Biochemist: The target is D-aminoacyl-tRNA deacylase from Acaryochloris marina: MRIILQRVNESRVEVAGQIIGRIEKGLNLLVGITPSDTDQEVAWMARKCLELRIFPDQSGKLSQSVQDIEGGLLVISQFTLYGDCRKGRRPSFDKAAPGAMAEQIYEQFVTKLRASGLQVETGQFGAMMNVYIENDGPVTLILEREAESER

The starting binder is a nanobody: QVQLQESGGGLVQPGGSLRLSCAASGGTFSTKGMSWVRQAPGEGREWVSSIRFDSGKTFYADSVKGRFTIARDNVKNTLYLLMDSLKSDDTAVYYCAKVELDDDDELIEHWGQGTQVTVSS

Predicted complex (target, then binder):
Amino acid sequence: MRIILQRVNESRVEVAGQIIGRIEKGLNLLVGITPSDTDQEVAWMARKCLELRIFPDQSGKLSQSVQDIEGGLLVISQFTLYGDCRKGRRPSFDKAAPGAMAEQIYEQFVTKLRASGLQVETGQFGAMMNVYIENDGPVTLILEREAESER
Amino acid sequence: QVQLQESGGGLVQPGGSLRLSCAASGGTFSTKGMSWVRQAPGEGREWVSSIRFDSGKTFYADSVKGRFTIARDNVKNTLYLLMDSLKSDDTAVYYCAKVELDDDDELIEHWGQGTQVTVSS
Repeated sequence: MRIILQRVNESRVEVAGQIIGRIEKGLNLLVGITPSDTDQEVAWMARKCLELRIFPDQSGKLSQSVQDIEGGLLVISQFTLYGDCRKGRRPSFDKAAPGAMAEQIYEQFVTKLRASGLQVETGQFGAMMNVYIENDGPVTLILEREAESER
Repeated sequence: QVQLQESGGGLVQPGGSLRLSCAASGGTFSTKGMSWVRQAPGEGREWVSSIRFDSGKTFYADSVKGRFTIARDNVKNTLYLLMDSLKSDDTAVYYCAKVELDDDDELIEHWGQGTQVTVSS
């Protein structure tokens, strides 16, 4: 599972010229799913998104999570995070989960985030989307968690 | 260990009203918010509403905005879902849910047993 996590002053997603999800201060999450992702990877990612301390306190120290500031979460499906660009001019997406599997795991991830009680907004899975991201900082983190056969 | 139990479901006519309750018991709660989720027969789970306990901020799915109200009684430690103007599409099992971190900082979901809501003429 891969996430591009961005701290935002605001973010929104539009489909066919209509805003279908919008947050103010919080996190924009671009989410990629791979076939090996289990509830363990989903839970680990949900915990990281909720608890990472990347918001400043009054002194400017990054000591607060999105939960501490009661921020919003905009959660956007992004299978192209599994794009392999190492060979040729055309990216390969062989490591991305198939559409139906990816949607199921994505919905599990969104469900875990919503159980926090925070504002959670989503795009439309599989749709062509325009995502507008006002990155605050900027602050961008790459989160990766892959299932392992033995741990 | 935290346990959640929903109640207040039943059979109601279209346009009717119900109040669902979610009681929490067991252990000390370190929770900042909760949600309601529903599941119709043969369907996946659908998020309904969420609330933050510290700010009191509430959020609703578009399908229920203006008809449903989420609330908490801090004294009784009870979560409510007030459902007005019920439609046949609201027929589902309704669950309350929360997340918490265990002692190892693992994210744990808590779900109740569910309460059936049936809207039919």

Where do they meet?

Structural biologist: On helical stretches around the target's Arg47, Gln67 and Thr111 to Ser116, and on loops carrying Glu70 and Gly117 to Gln119. Numbering runs sequentially along each chain, without an antibody scheme. All structures and binding effects here are computed, and none has been tested experimentally.

Biochemist: The first trial changes methionine 34 to glutamine in CDR1 and aspartate 54 to lysine in CDR2. Met34 grazes the target's Ala115 and Gly117, while Asp54 lies near its Glu70. Is the pair a gain or a loss for binding?

Structural biologist: A large predicted gain, making this the incumbent, the best design so far and the basis for further edits. Gln34 only brushes the target, and Lys54 has no stable contact, but the binder's Arg52 and Ser55 now rest against Glu70. Relief of charge repulsion is plausible, though this trial cannot separate the edits.

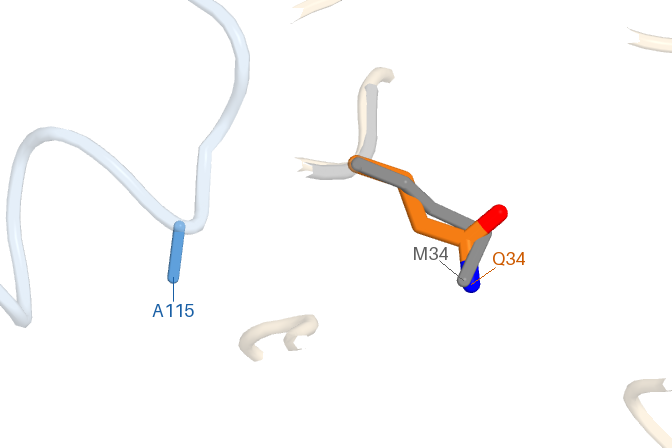
Methionine 34 to glutamine beside target Ala115, with the old side chain gray, the new one orange and the target blue. The close-ups each come from a single predicted structure, whose polar contacts are dashed; the description keeps to bonds found in a majority of the models.

Biochemist: In CDR3, Asp105 lies against target Arg47 and hydrogen-bonds to it through its own backbone. True or false: aspartate 105 to glycine would favor binding.

Structural biologist: False; predicted binding is about the same, and the incumbent stays. Gly105 loses the packing but keeps the hydrogen bond, which suggests the backbone matters more here than the side chain.

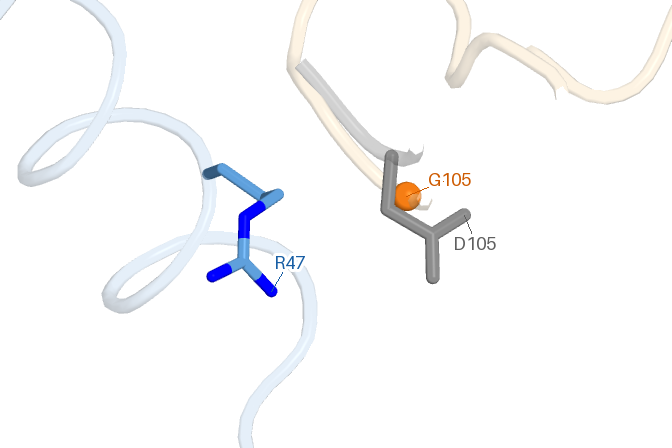
Aspartate 105 to glycine, with target Arg47.

Biochemist: Lys98 in CDR3 just reaches target Ala115. Tell me whether lysine 98 to tyrosine affects binding.

Structural biologist: It seems to: predicted binding weakens. Tyr98 also just reaches Ala115, but contacts farther along CDR3 shift toward the target's Gln40, Ala43 and Trp44. The binder's Leu101 stops packing against target Arg47, and Asp105 loses its backbone bond there. The bulky ring may be repositioning the loop.

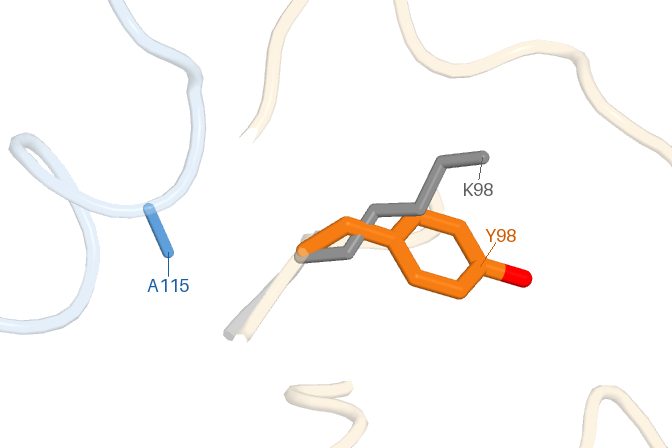
Lysine 98 to tyrosine, with target Ala115.

Biochemist: Lys32 in CDR1 leans on the target's Gln67 and forms a salt bridge with its Asp68. Would lysine 32 to tyrosine be a gain or a loss?

Structural biologist: A large loss, as modelled. Tyr32 still meets Gln67, but a neutral ring cannot replace the salt bridge, which is probably part of the cost. CDR3 also rearranges its contacts with target Arg47.

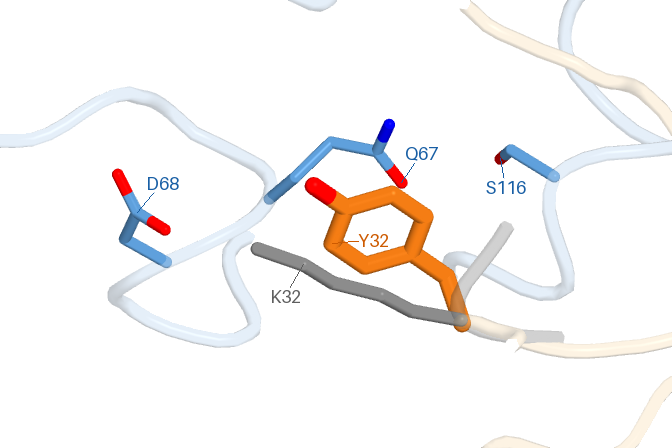
Lysine 32 to tyrosine, with target Gln67, Asp68 and Ser116.

Biochemist: Take that same lysine, with its contacts to Gln67 and Asp68. True or false: lysine 32 to leucine would favor binding relative to the incumbent.

Structural biologist: False; it is predicted to disfavor binding. Leu32 only skims the target's Gln67 and Ser116, and binder Ser55 loses its hydrogen bond to target Glu70. Leucine offers hydrocarbon without lysine's reach or charge, and new contacts elsewhere apparently fail to compensate.

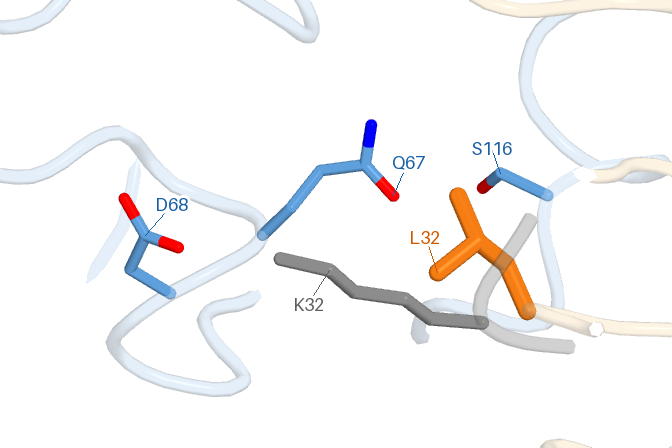
Lysine 32 to leucine, with target Gln67, Asp68 and Ser116.

Biochemist: Ser35 in CDR1 lightly touches the target's Arg114 and Ala115. Does serine 35 to lysine affect binding?

Structural biologist: It seems to: predicted binding weakens sharply. The binder can no longer be placed reliably, so there are no new contacts to interpret. A long, positive side chain may be hard to accommodate near Arg114, but that is conjecture.

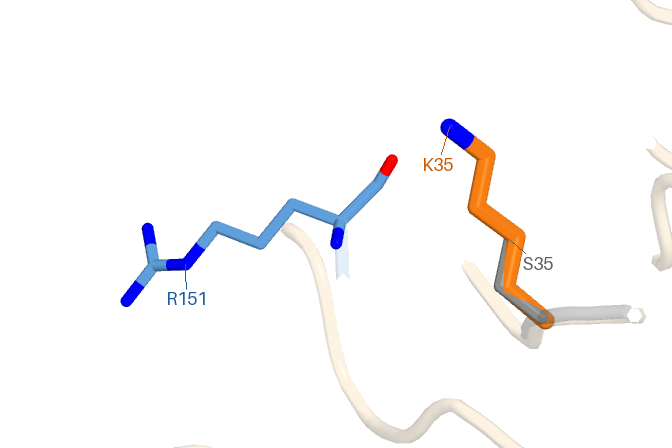
Serine 35 to lysine, with the old binder laid onto the new pose and target Arg151 drawn.

Biochemist: Back at Lys32, the partner of the target's Gln67 and Asp68, would lysine 32 to asparagine be a gain or a loss?

Structural biologist: A predicted loss. Asn32 makes only glancing contact with the target's Gln67, Glu70 and Ser116, and binder Arg52 loses its hydrogen bond to the Gln67 backbone. Aromatic, aliphatic and polar replacements all give up the Asp68 salt bridge, pointing to the charge as the missing ingredient.

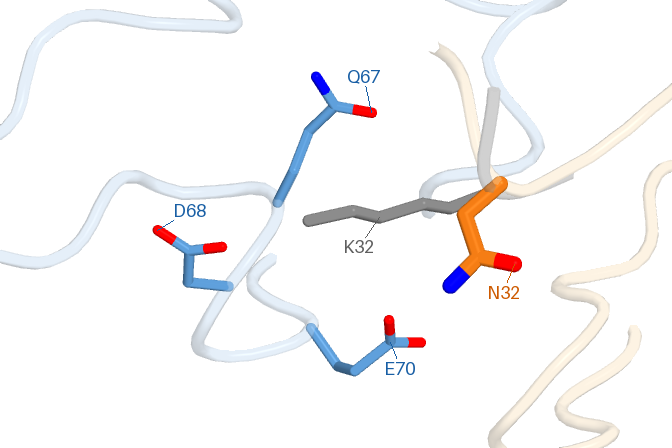
Lysine 32 to asparagine, with target Gln67, Asp68 and Glu70.

Biochemist: The incumbent's Gln34 brushes the target's Ala115, Ser116 and Gly117. True or false: reverting glutamine 34 to methionine would favor binding.

Structural biologist: True, by prediction, and this becomes the incumbent. Met34 brushes the same residues, so contacts don't explain the gain. The design now differs from the start only by Lys54, which assigns the first trial's improvement to that edit.

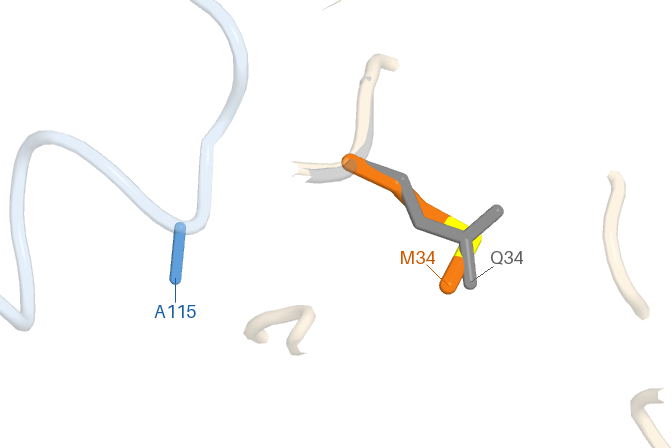
Glutamine 34 to methionine, with target Ala115.

Biochemist: Ala97, at the base of CDR3, grazes target Ala115. Tell me whether alanine 97 to serine affects binding.

Structural biologist: It seems to: computed binding improves, and Ser97 is carried forward. Its own contact remains marginal, but binder Ser35 gains a hydrogen bond to the backbone of target Arg114, while binder Leu107 loses packing against target Ala43 and Lys112. The added hydroxyl may act indirectly, by adjusting its neighbors.

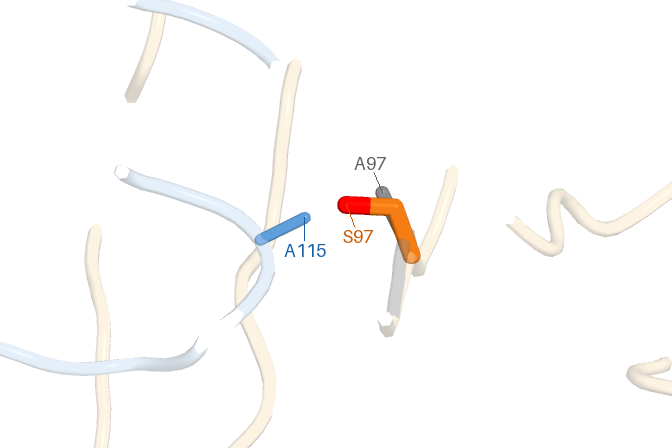
Alanine 97 to serine, with target Ala115.

Biochemist: Glu106 in CDR3 has only faint contact with target Arg47. Would glutamate 106 to aspartate be a gain or a loss?

Structural biologist: A loss, in the prediction. Asp106 keeps the charge but has no lasting target contact. Shorter reach may matter, yet the contacts explain little, since others appear, including a hydrogen bond from binder Lys57 to the backbone of target Glu70.

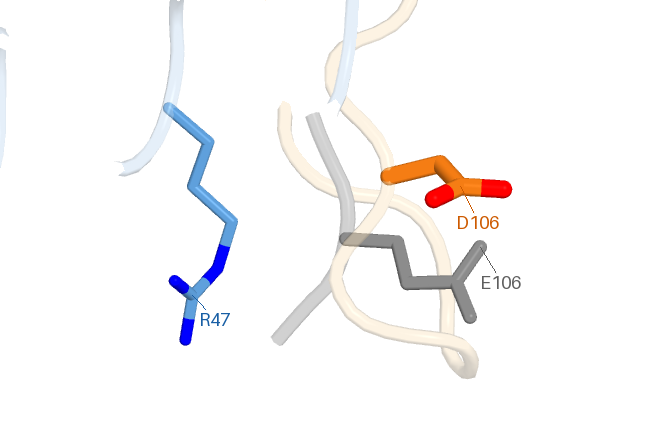
Glutamate 106 to aspartate, with target Arg47.

Biochemist: Starting again from Glu106 at the fringe of Arg47, true or false: glutamate 106 to tyrosine would favor binding.

Structural biologist: False; it is expected to disfavor binding slightly. Tyr106 settles against the target's Gln40, Ala43 and Trp44 and hydrogen-bonds to its Arg145. However, target Arg47 loses both the packing from binder Leu101 and the backbone bond from Asp105. The new contacts may not quite repay those they displace.

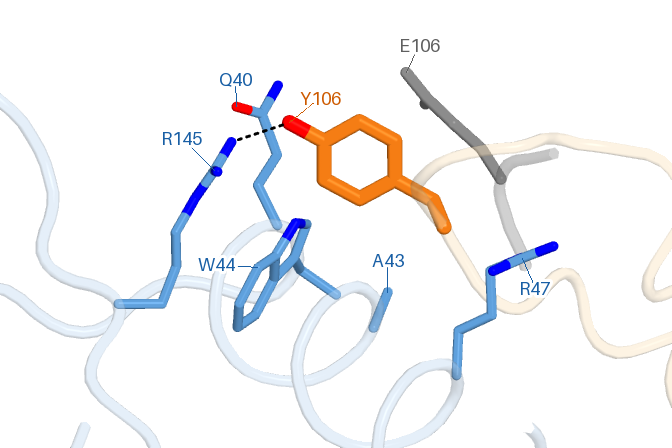
Glutamate 106 to tyrosine, with target Gln40, Ala43, Trp44, Arg47 and Arg145.

Biochemist: Phe29 in CDR1 has no consistent contact with the target. Does phenylalanine 29 to serine affect binding?

Structural biologist: It seems to: modelled binding improves slightly, giving a new incumbent. Ser29 doesn't engage the target either, so contacts offer no explanation. Removing the ring might subtly change how CDR1 sits.

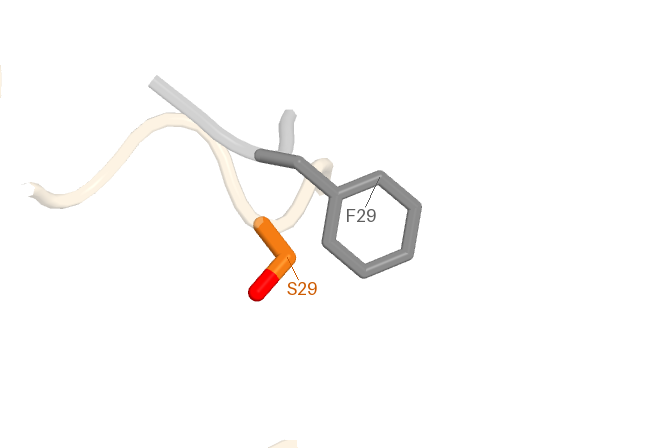
Phenylalanine 29 to serine, with no target residue close enough to draw.

Biochemist: Lys98 still just reaches target Ala115. Would lysine 98 to methionine be a gain or a loss?

Structural biologist: Neither one, as computed, so lysine stays. Met98 makes the same light contact. The charge therefore looks dispensable here, and tyrosine's earlier cost more likely reflects its shape, since methionine is slender and flexible like lysine.

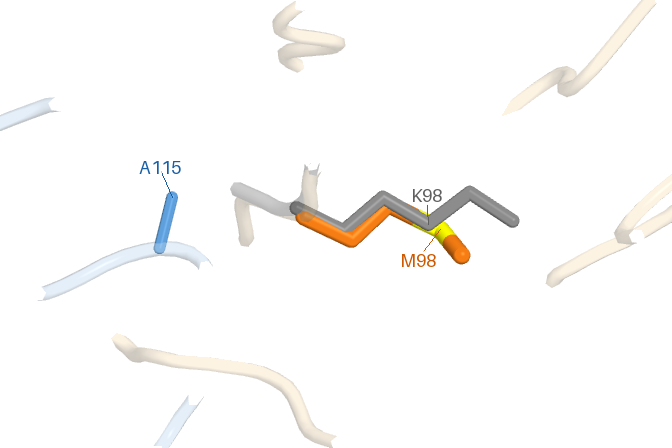
Lysine 98 to methionine, with target Ala115.

Biochemist: Now serine 30 to asparagine comes together with serine 97 to alanine. Ser30 in CDR1 has no regular target contact, and Ser97 grazes target Ala115. True or false: the pair would favor binding.

Structural biologist: False; predicted binding is essentially unaffected, and the incumbent keeps both serines. Asn30 finds no stable partner, and Ala97 still grazes Ala115. Binder Ser35 loses its bond to target Arg114, again linking that bond to Ser97. Binder Leu101 also leaves target Glu51, while binder Glu109 gains packing against target Lys112. The edits might offset each other, or Ser97 may matter less in this background.

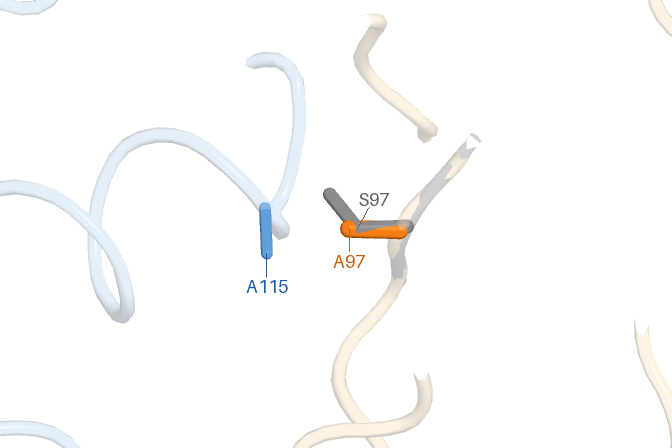
Serine 97 to alanine, with target Ala115.

Biochemist: Arg52 in CDR2 hydrogen-bonds to target Gln67 and to the backbones of Gln67 and Ser116. It also forms a salt bridge with target Glu70 and lies against Gly117 and Leu118. Tell me whether arginine 52 to tryptophan affects binding.

Structural biologist: It seems to: predicted binding is far weaker, and no dependable arrangement of the complex emerges. Arginine combines positive charge with several hydrogen-bond donors on a flexible stem, and a rigid, neutral indole presumably cannot sustain that network.

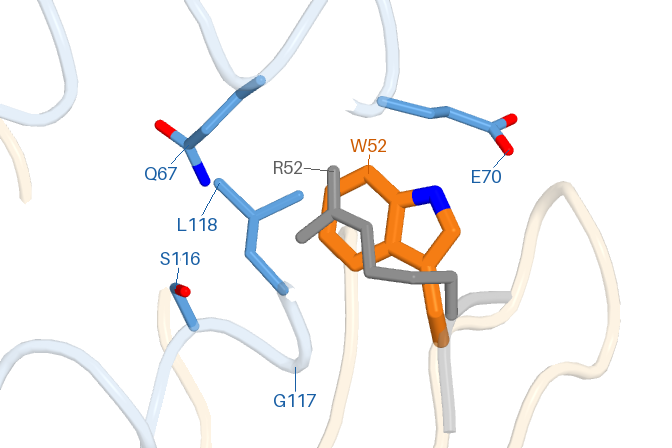
Arginine 52 to tryptophan, with target Gln67, Glu70, Ser116, Gly117 and Leu118.

Biochemist: In the present incumbent, Lys32 still leans on target Gln67 and pairs with Asp68. Would lysine 32 to tyrosine be a gain or a loss in this background?

Structural biologist: Again a large predicted loss. Tyr32 keeps the Gln67 contact and now hydrogen-bonds to target Glu51, but the salt bridge disappears, as does the backbone bond between binder Gly33 and target Ser116. The new hydrogen bond appears to be a poor substitute.

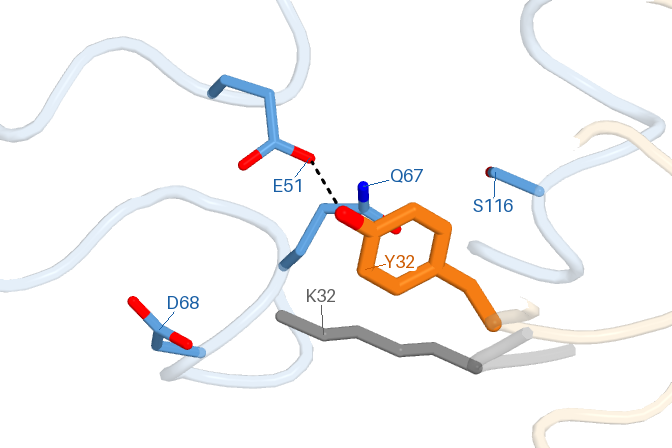
Lysine 32 to tyrosine, with target Glu51, Gln67, Asp68 and Ser116.

Biochemist: Which design comes out best overall?

Structural biologist: The one carrying phenylalanine 29 to serine, aspartate 54 to lysine and alanine 97 to serine, which is predicted to bind far better than the start: QVQLQESGGGLVQPGGSLRLSCAASGGTSSTKGMSWVRQAPGEGREWVSSIRFKSGKTFYADSVKGRFTIARDNVKNTLYLLMDSLKSDDTAVYYCSKVELDDDDELIEHWGQGTQVTVSS

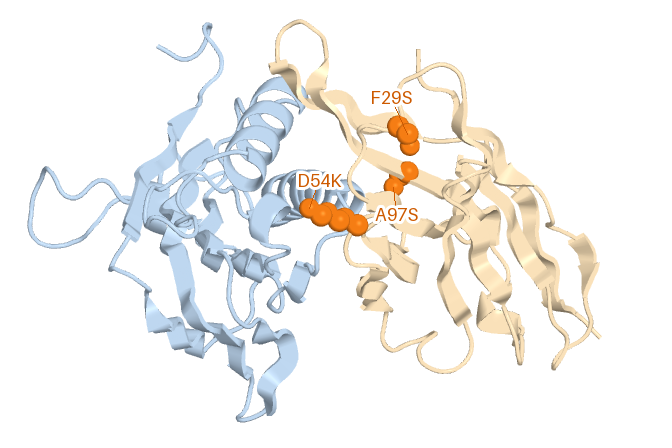
The whole final complex, with the target pale blue, the binder pale orange and the side chains that differ from the start as orange spheres.

Biochemist: What does this target want from a binder?

Structural biologist: The predictions favor positive charge facing the target's Asp68 and Glu70. That means keeping the binder's Lys32 and Arg52, with Ser55 as a hydrogen-bond partner, and choosing lysine over aspartate at position 54.

Along the target's Thr111 to Gln119, the favored design uses small binder residues, Gly33 and Ser35, to bond to the backbone, apparently helped by Ser97. The binder's Trp47, Phe59, Val99 and Trp111 supply nonpolar packing, and its Glu109 pairs with target Lys112, though no trial edits these. Methionine is preferred to glutamine at position 34. Around target Arg47, the predictions favor preserving the hold of the binder's Leu101, Leu107 and backbone at 105.

They argue against neutral replacements at binder position 32, tryptophan at 52, lysine at 35, tyrosine at 98 and aspartate at 106, and mildly against tyrosine at 106, whose extra contacts come at the expense of existing ones.